Side-chain changes in a nanobody against a Xanthomonadaceae helix-turn-helix protein

The surface covered by the nanobody spanned several helices and loops of the target, a helix-turn-helix protein from Xanthomonadaceae, and mixed charged side chains with hydrophobic patches. All structures and outcomes here were computed, and none was tested experimentally.

Target: MEVSNTGARIRAARKELAMSQEHLSKRLGIHRATLGRWESDPSFVPSLDHLLALSHELDVGVAWLVGRNEQQATSAATRPNTRHELEERLMSVSKHVPVSVLVNVVTLLESATVYLDA

Starting nanobody: QVQLVESVGGLVQPGDSLRLSCAASGPNPDLSLTAWFRQVPGKEREFVSHIKLSGSIDYADSVEGRFTISRDSAKRTVYLQMNTLAPEDTAAYYCAARGALGVYGYEGIGKMSWGQGTLVTVSS

The predicted pose of the binder on its target:
């Protein structure tokens, strides 16, 4: 398993953006030392709130951060590649999920639109 | 694959302004994450600014308040307006982009597309 822990993935994503630990930790509202420990501890996984913040600041997927990789993408042939395909997939999948899940998804999307308008 | 071409940089005086542009071409030019970096010879590449997938903007502390990143989706172009330039801003400037699908999936970090770089020199 090459990149198998969340800390290493955080570091890789941060370095891809040439971003210092000081800069990223400031954006996350945590101490730089805390981020340093996250990146160096092979068994640590940040809270969901921190994973969402990392996903936002580094523009990487939460699933990837927690160790989901290409091996779990055996259905990659059906994965949407364009915005239009992604929107179509969203509508198709939404027909089969419980309403409680839909509420969370809609809430997330609405929050994102407010954030982008700000 | 997306191709990125930066505008020509230049030689300027301290206090001057310069605007860099970066045009994207190629198939599926989704420029959801777009960024500028710079590199002084002999030093590591430095983060300058990026527009996140959300549309939110981040700047390095050293340029915040002086530089402005922007995007014109219709022209598929990203800009970096650099004001109040100082000799320490002398560097090769690179634009980079990553599509939205590279962020969400199991593709990992996503593959950044990079421009070839353009030199900005602020005389000392």
């Amino acid at each position: 398993m090459e990149v198998s822990n969340t800390g290493a993935r955080i570091r890789a994503a941060r370095k891809e953006l040439a971003m210092s630990q000081e800069h990223l930790s400031k954006r996350l509202g945590i101490h730089r030392a805390t981020l340093g420990r996250w990146e160096s501890d092979p068994s640590f996984v940040p809270s969901l709130d921190h994973l969402l913040a990392l996903s936002h600041e580094l523009d990487v997927g939460v699933a990837w951060l927690v160790g989901r990789n290409e091996q779990q993408a055996t259905s990659a042939a059906t994965r949407p590649n364009t915005r239009h395909e992604l929107e179509e997939r969203l509508m198709s999948v939404s027909k089969h999920v419980p309403v409680s899940v839909l509420v969370n998804v809609v809430t997330l999307l609405e929050s994102a639109t407010v954030y982008l308008d700000a | 694959q997306v191709q990125l071409v930066e505008s020509v940089g230049g030689l300027v005086q301290p206090g001057d302004s310069l605007r860099l542009s970066c045009a994207a071409s190629g198939p599926n030019p989704d420029l959801s994450l777009t960024a500028w970096f710079r590199q002084v010879p002999g030093k590591e590449r430095e983060f300058v600014s990026h527009i996140k997938l959300s549309g939110s903007i981040d700047y390095a502390d050293s340029v915040e308040g002086r530089f402005t990143i922007s995007r014109d989706s219709a022209k598929r172009t990203v800009y970096l307006q650099m004001n109040t330039l100082a000799p320490e801003d002398t560097a090769a400037y690179y634009c980079a982009a990553r599509g939205a699908l590279g962020v969400y999936g199991y593709e990992g970090i996503g593959k950044m597309s990079w421009g070839q770089g353009t030199l900005v020199t602020v005389s000392s």

Numbering is sequential along each chain, without an antibody scheme. In the starting design, the binder's framework lay against target L17, A18, H23 and K26. CDR2 met target H23, R27, H56 and E57, while CDR3 reached target E16, W64, R79 and N81. All three CDRs converged on target D59. Each round changed the running best, initially this design, and was compared with it.

1. K52L/I57T/I109P/M112L was predicted to bind better and became the running best. In CDR2, L52 kept contact with target H56, giving up the lysine's salt bridge to E57 but also its like-charge proximity to R27. Binder T57 gained a backbone hydrogen bond to target R27. In CDR3, P109 left target A12 and E16 to rest on hydrophobic V60 and W64, while L112 stayed against E16. Hydrogen bonds also formed from binder S32 to target D59 and binder Y104 to target R89. No single change could be credited.

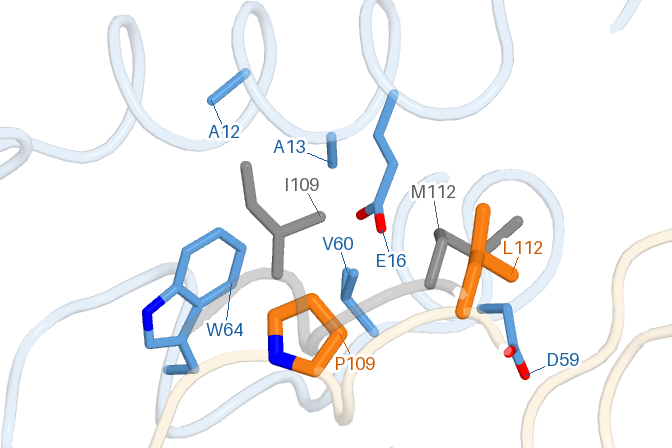
I109P/M112L near target E16, V60 and W64, with old side chains gray, new ones orange and target residues blue. Each close-up shows one of several predicted models, with close polar atoms joined by dashes; the discussion ignores those that don't recur across predictions.

2. S32K/R98Y/L101S/G102E was predicted to bind far worse, and no reliable binding arrangement emerged. Binder S32 had hydrogen-bonded to target D59, R98 had formed salt bridges with target E16 and D59, and L101 had lain against target N81, T82 and L86. Removing a positive charge from between acidic residues was one plausible cause.

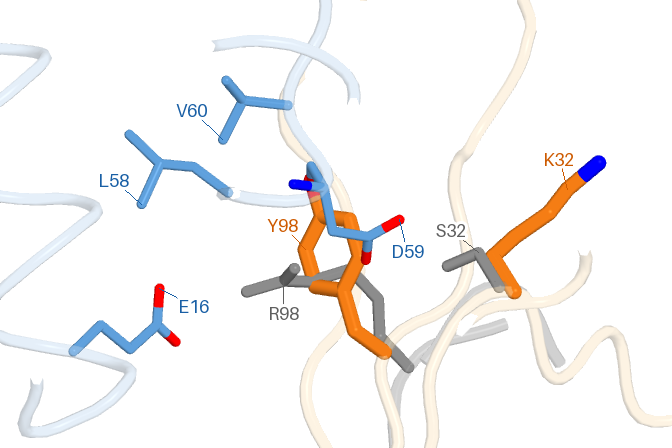
R98Y/S32K laid onto the earlier pose, near target E16 and D59.

3. With L33F/E107S, predicted binding was much worse and the binder's placement uncertain. In CDR1, a bulkier ring replaced the leucine against target D59. In CDR3, serine could not keep the glutamate's salt bridge to target R79. Either could have been responsible.

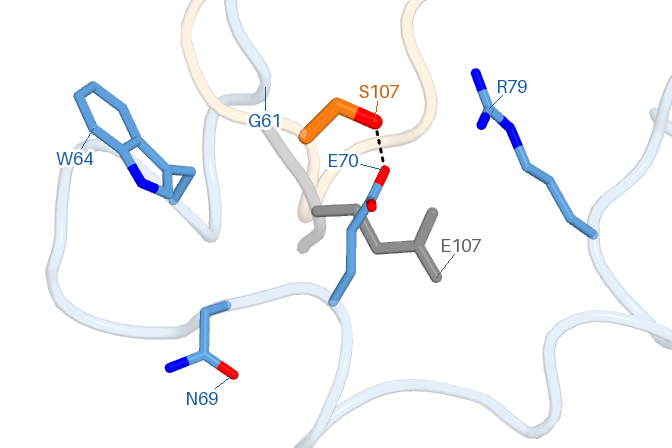
E107S near target W64 and R79.

4. E107P alone was predicted to bind worse. The salt bridge to target R79 gave way to a glancing contact with W64, and binder Y104 lost its hydrogen bond to target R89. This suggested that the charge pair helped hold CDR3, although proline also constrains the backbone.

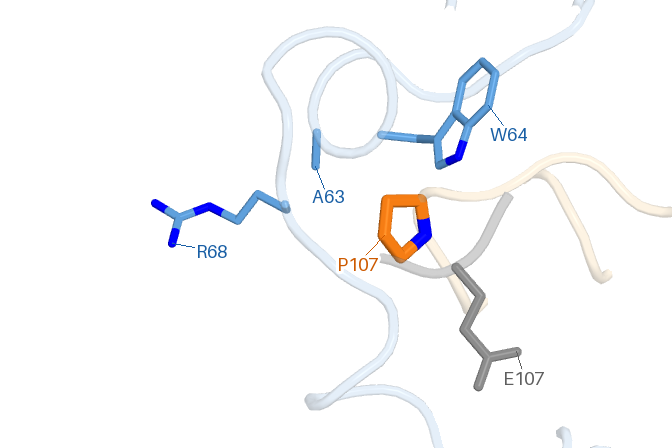
E107P near target A63, W64 and R68, with the old binder laid onto the new pose.

5. L33Y/Y104V/E107K/G108N gave far worse predicted binding, with no dependable model of the complex. Binder Y104 had contacted target P80 and L86 and hydrogen-bonded to R89, a bond valine's side chain cannot make. K107 put a positive charge where target R79 had paired with a negative one, and may have been repelled.

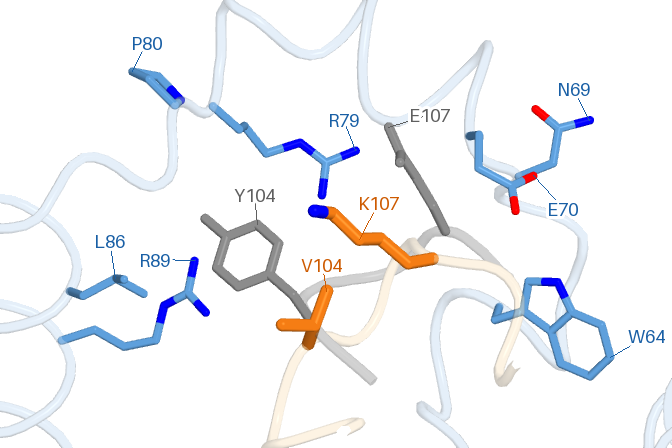
Y104V/E107K near target R79, P80, L86 and R89.

6. V103P/E107Y/P109I/L112M was also predicted to bind far worse and could not be placed reliably. Binder V103 had rested against target D59 and V60. Positions 109 and 112 merely returned to their starting residues, so suspicion fell more on the new proline and the loss of the partner for target R79.

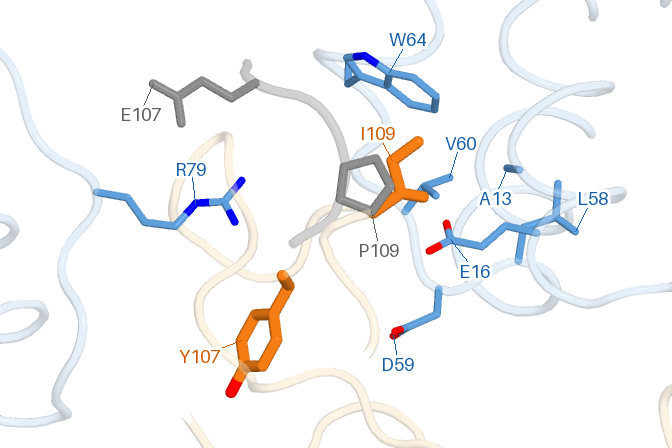
P109I/E107Y laid onto the earlier pose, near target V60, W64 and R79.

7. N28T was predicted to bind about equally well and was not kept. The CDR1 asparagine had made no persistent contact, and threonine only grazed target N81, consistent with a peripheral position.

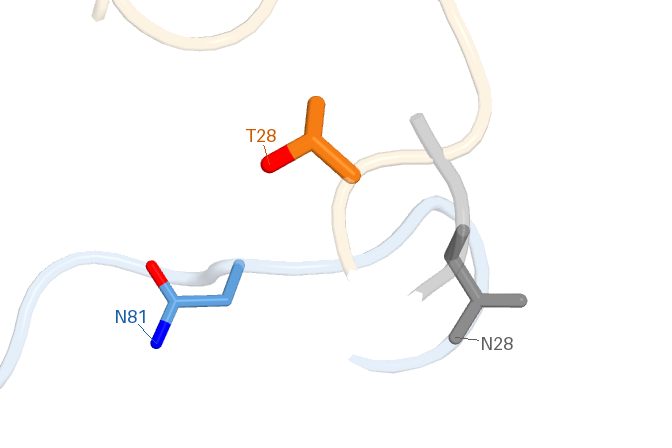
N28T near target N81, with the old binder laid onto the new pose.

8. For L52T/D58A/Y106G/P109F, predicted binding was far worse and the arrangement unresolved. Alanine removed binder D58's hydrogen bond to target H23 and salt bridge to R27. Glycine removed the Y106 ring from target A63, R68 and Q72, and phenylalanine added bulk beside target V60 and W64. These effects could not be separated.

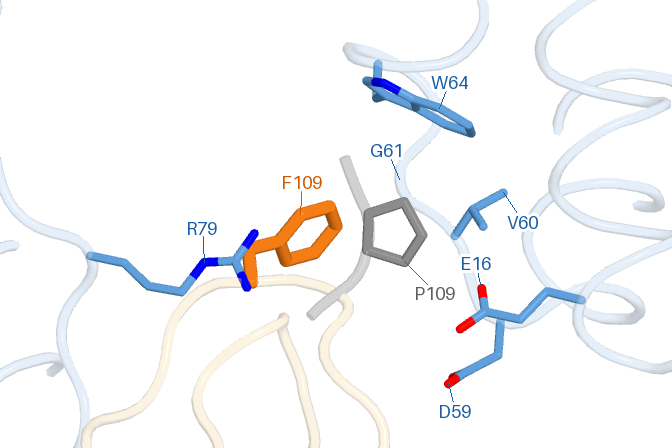
P109F laid onto the earlier pose, near target V60 and W64.

9. L101V/V103L was predicted to bind worse. Within CDR3, the shorter V101 still met target N81 and T82 but no longer reached L86, while L103 kept valine's contacts with target D59 and V60. The lost hydrophobic contact was a possible explanation.

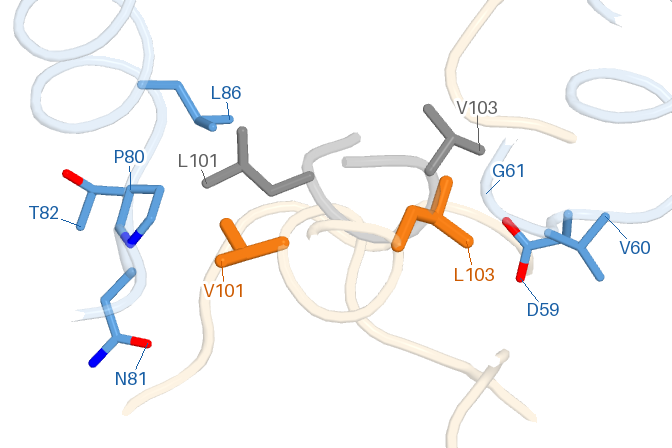
L101V/V103L near target D59, V60, N81, T82 and L86.

10. Predicted binding was much worse for L101Y/L112S, which found no convincing position on the target. Tyrosine may have fitted poorly in leucine's place by target N81, T82 and L86, and serine offered less surface to target E16.

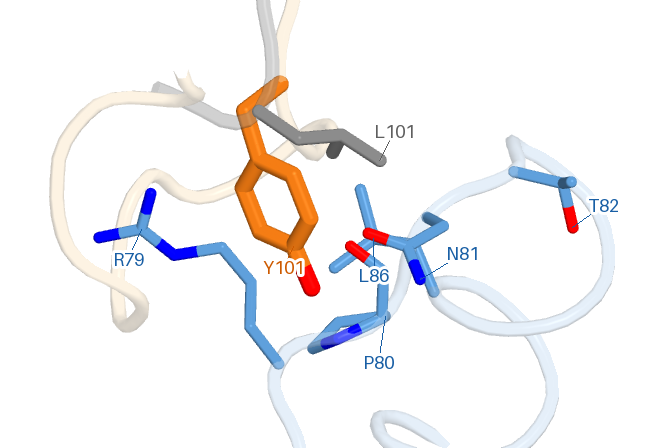
L101Y laid onto the earlier pose, near target N81, T82 and L86.

11. Y106P on its own was predicted to bind far worse, leaving the complex ill-defined. The tyrosine had lain against target A63, R68 and Q72. Losing its broad ring, restricting the CDR3 backbone, or both could account for the result.

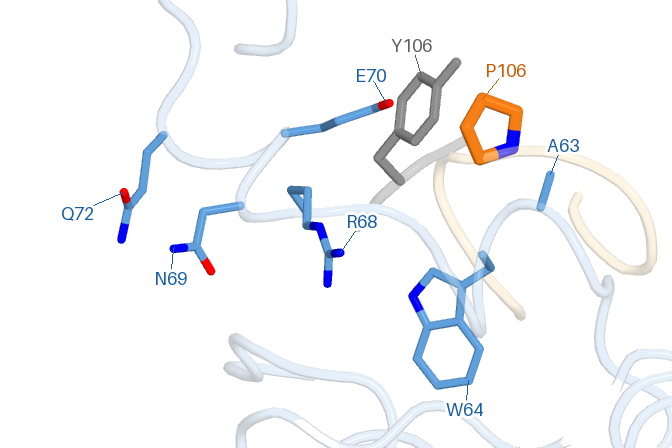
Y106P near target A63, R68 and Q72.

12. N28T/P29V was predicted to bind better and became the running best. Neither original CDR1 residue had held a lasting contact, nor did T28, but V29 settled against target T82. Because N28T alone had been neutral, the gain probably came from valine, through this contact or a less constrained backbone.

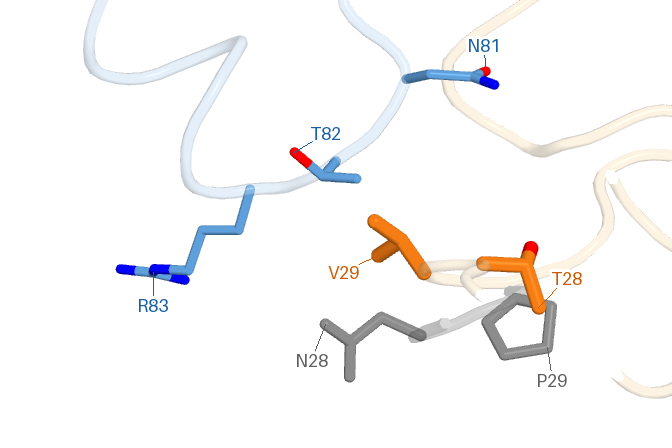
P29V/N28T near target N81 and T82, with the old binder laid onto the new pose.

13. R98A/G102Y/G105Y/E107Y was predicted to bind far worse, without a trustworthy arrangement. It removed the CDR3 salt bridges to target D59 and R79. It also put large rings in place of glycines that had skimmed target R79, A63 and W64, where room may have been limited.

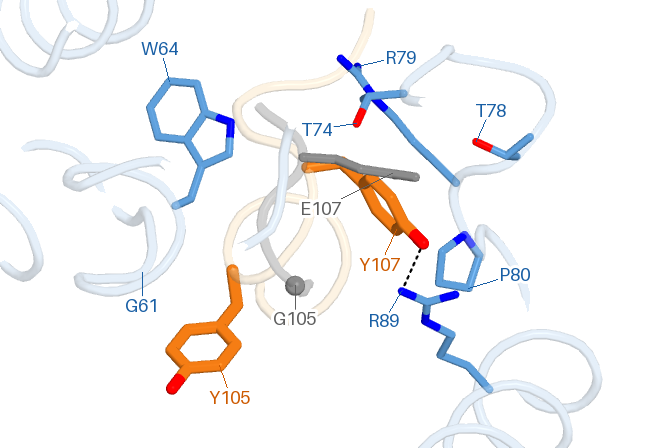
E107Y/G105Y near target W64 and R79.

14. E107P, now on the newer running best, was again predicted to bind worse. Proline contacted target R79 but could not form the salt bridge, and binder Y104 lost target P80, L86 and R89. Position 107 thus appeared to support neighbouring contacts too.

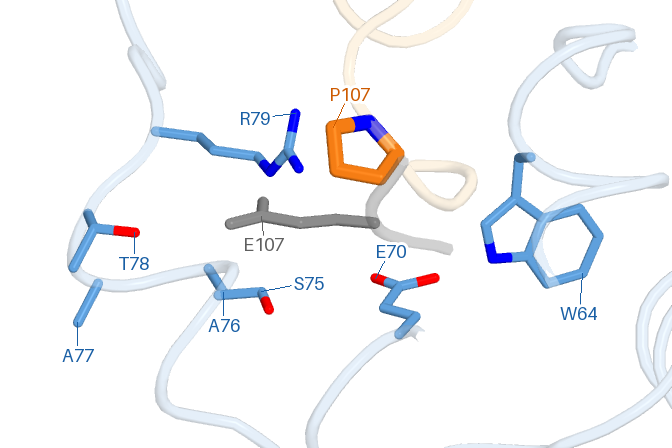
E107P near target W64 and R79.

15. L101G led to worse predicted binding. Leucine's contacts with target N81, T82 and L86 became light touches on R79, P80 and N81. CDR1 gained contacts with target N81 and T82, but binder F47 lost target A18 and H23, and Y104 lost its bond to target R89. Since all smaller and larger replacements had appeared in poorer designs, leucine seemed well sized for this site.

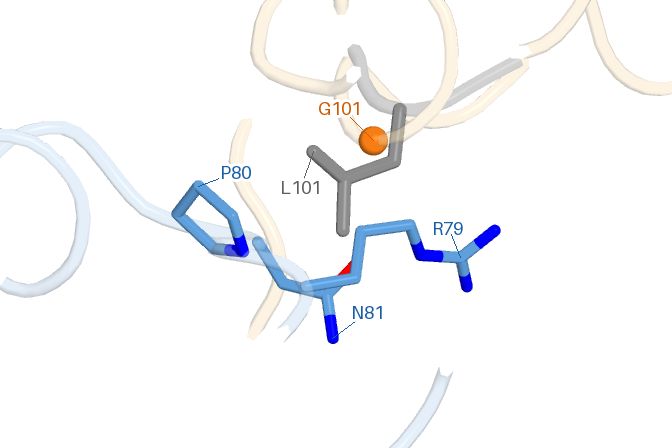
L101G near target R79, P80 and N81, with the old binder laid onto the new pose.

16. S32Y/L52P/Y59F/G108D was predicted to bind worse, and the binder shifted. Y32 contacted target D59 without serine's hydrogen bond, and P52 met target E57 instead of H56. Binder F59 still only brushed target H23, and D108 lightly touched target W64 and N69. New backbone hydrogen bonds from CDR2 apparently did not offset losses that included framework F47's contacts with target A18 and H23.

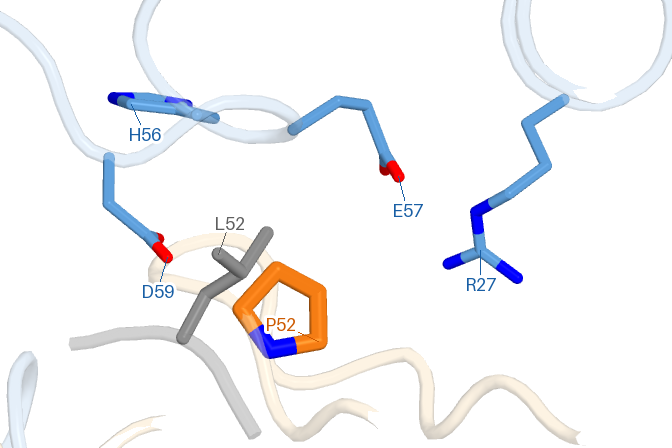
L52P near target H56 and E57, with the old binder laid onto the new pose.

17. S54D was predicted to bind better and was kept. The CDR2 serine had only grazed target H56 in the running best, whereas aspartate hydrogen-bonded to it, plausibly because a carboxylate is a good acceptor for histidine. Binder R98 also gained a hydrogen bond to the backbone of target L58.

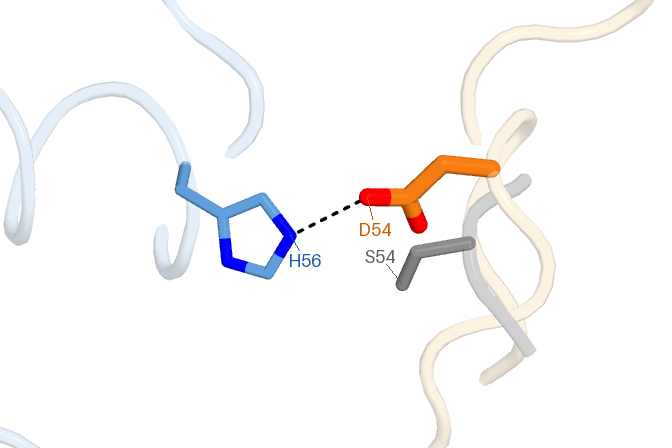
S54D beside target H56.

The best design overall carried N28T/P29V/K52L/S54D/I57T/I109P/M112L. It was predicted to bind far better than the starting nanobody, although its interface was modelled with only moderate confidence.

Final nanobody: QVQLVESVGGLVQPGDSLRLSCAASGPTVDLSLTAWFRQVPGKEREFVSHILLDGSTDYADSVEGRFTISRDSAKRTVYLQMNTLAPEDTAAYYCAARGALGVYGYEGPGKLSWGQGTLVTVSS

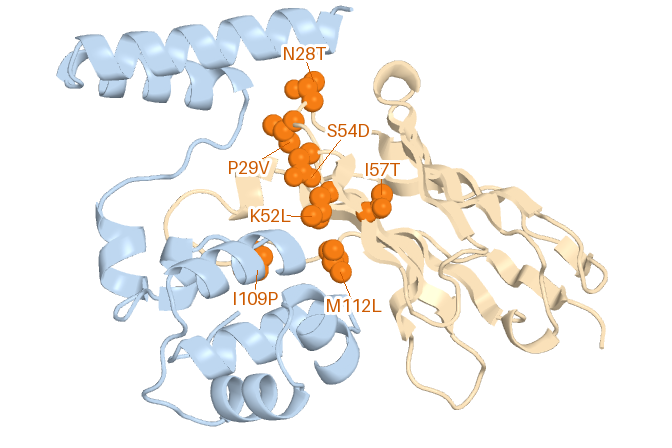
The final complex, with the target pale blue, the binder pale orange and side chains differing from the start as orange spheres.

The predictions favored a binder that complemented the target's charged and polar groups. Single changes supported glutamate at binder position 107 opposite target R79 and aspartate at 54 beside target H56. Binder R98 paired with target E16 and D59, and binder D58 with target H23 and R27, but both were changed only alongside other residues.

For shape, the predictions favored leucine at 101 against the target loop around N81, tyrosine at 106 over target A63, and probably valine at 29, although its contact with target T82 did not persist in the final model. Less direct evidence supported Y104 toward target P80 and R89, P109 on target V60 and W64, and L52 against target H56. Framework F37 and F47, never varied, covered target L17, A18 and H23. The predictions argued against removing the CDR3 charges, resizing L101, or placing proline at 106 or 107.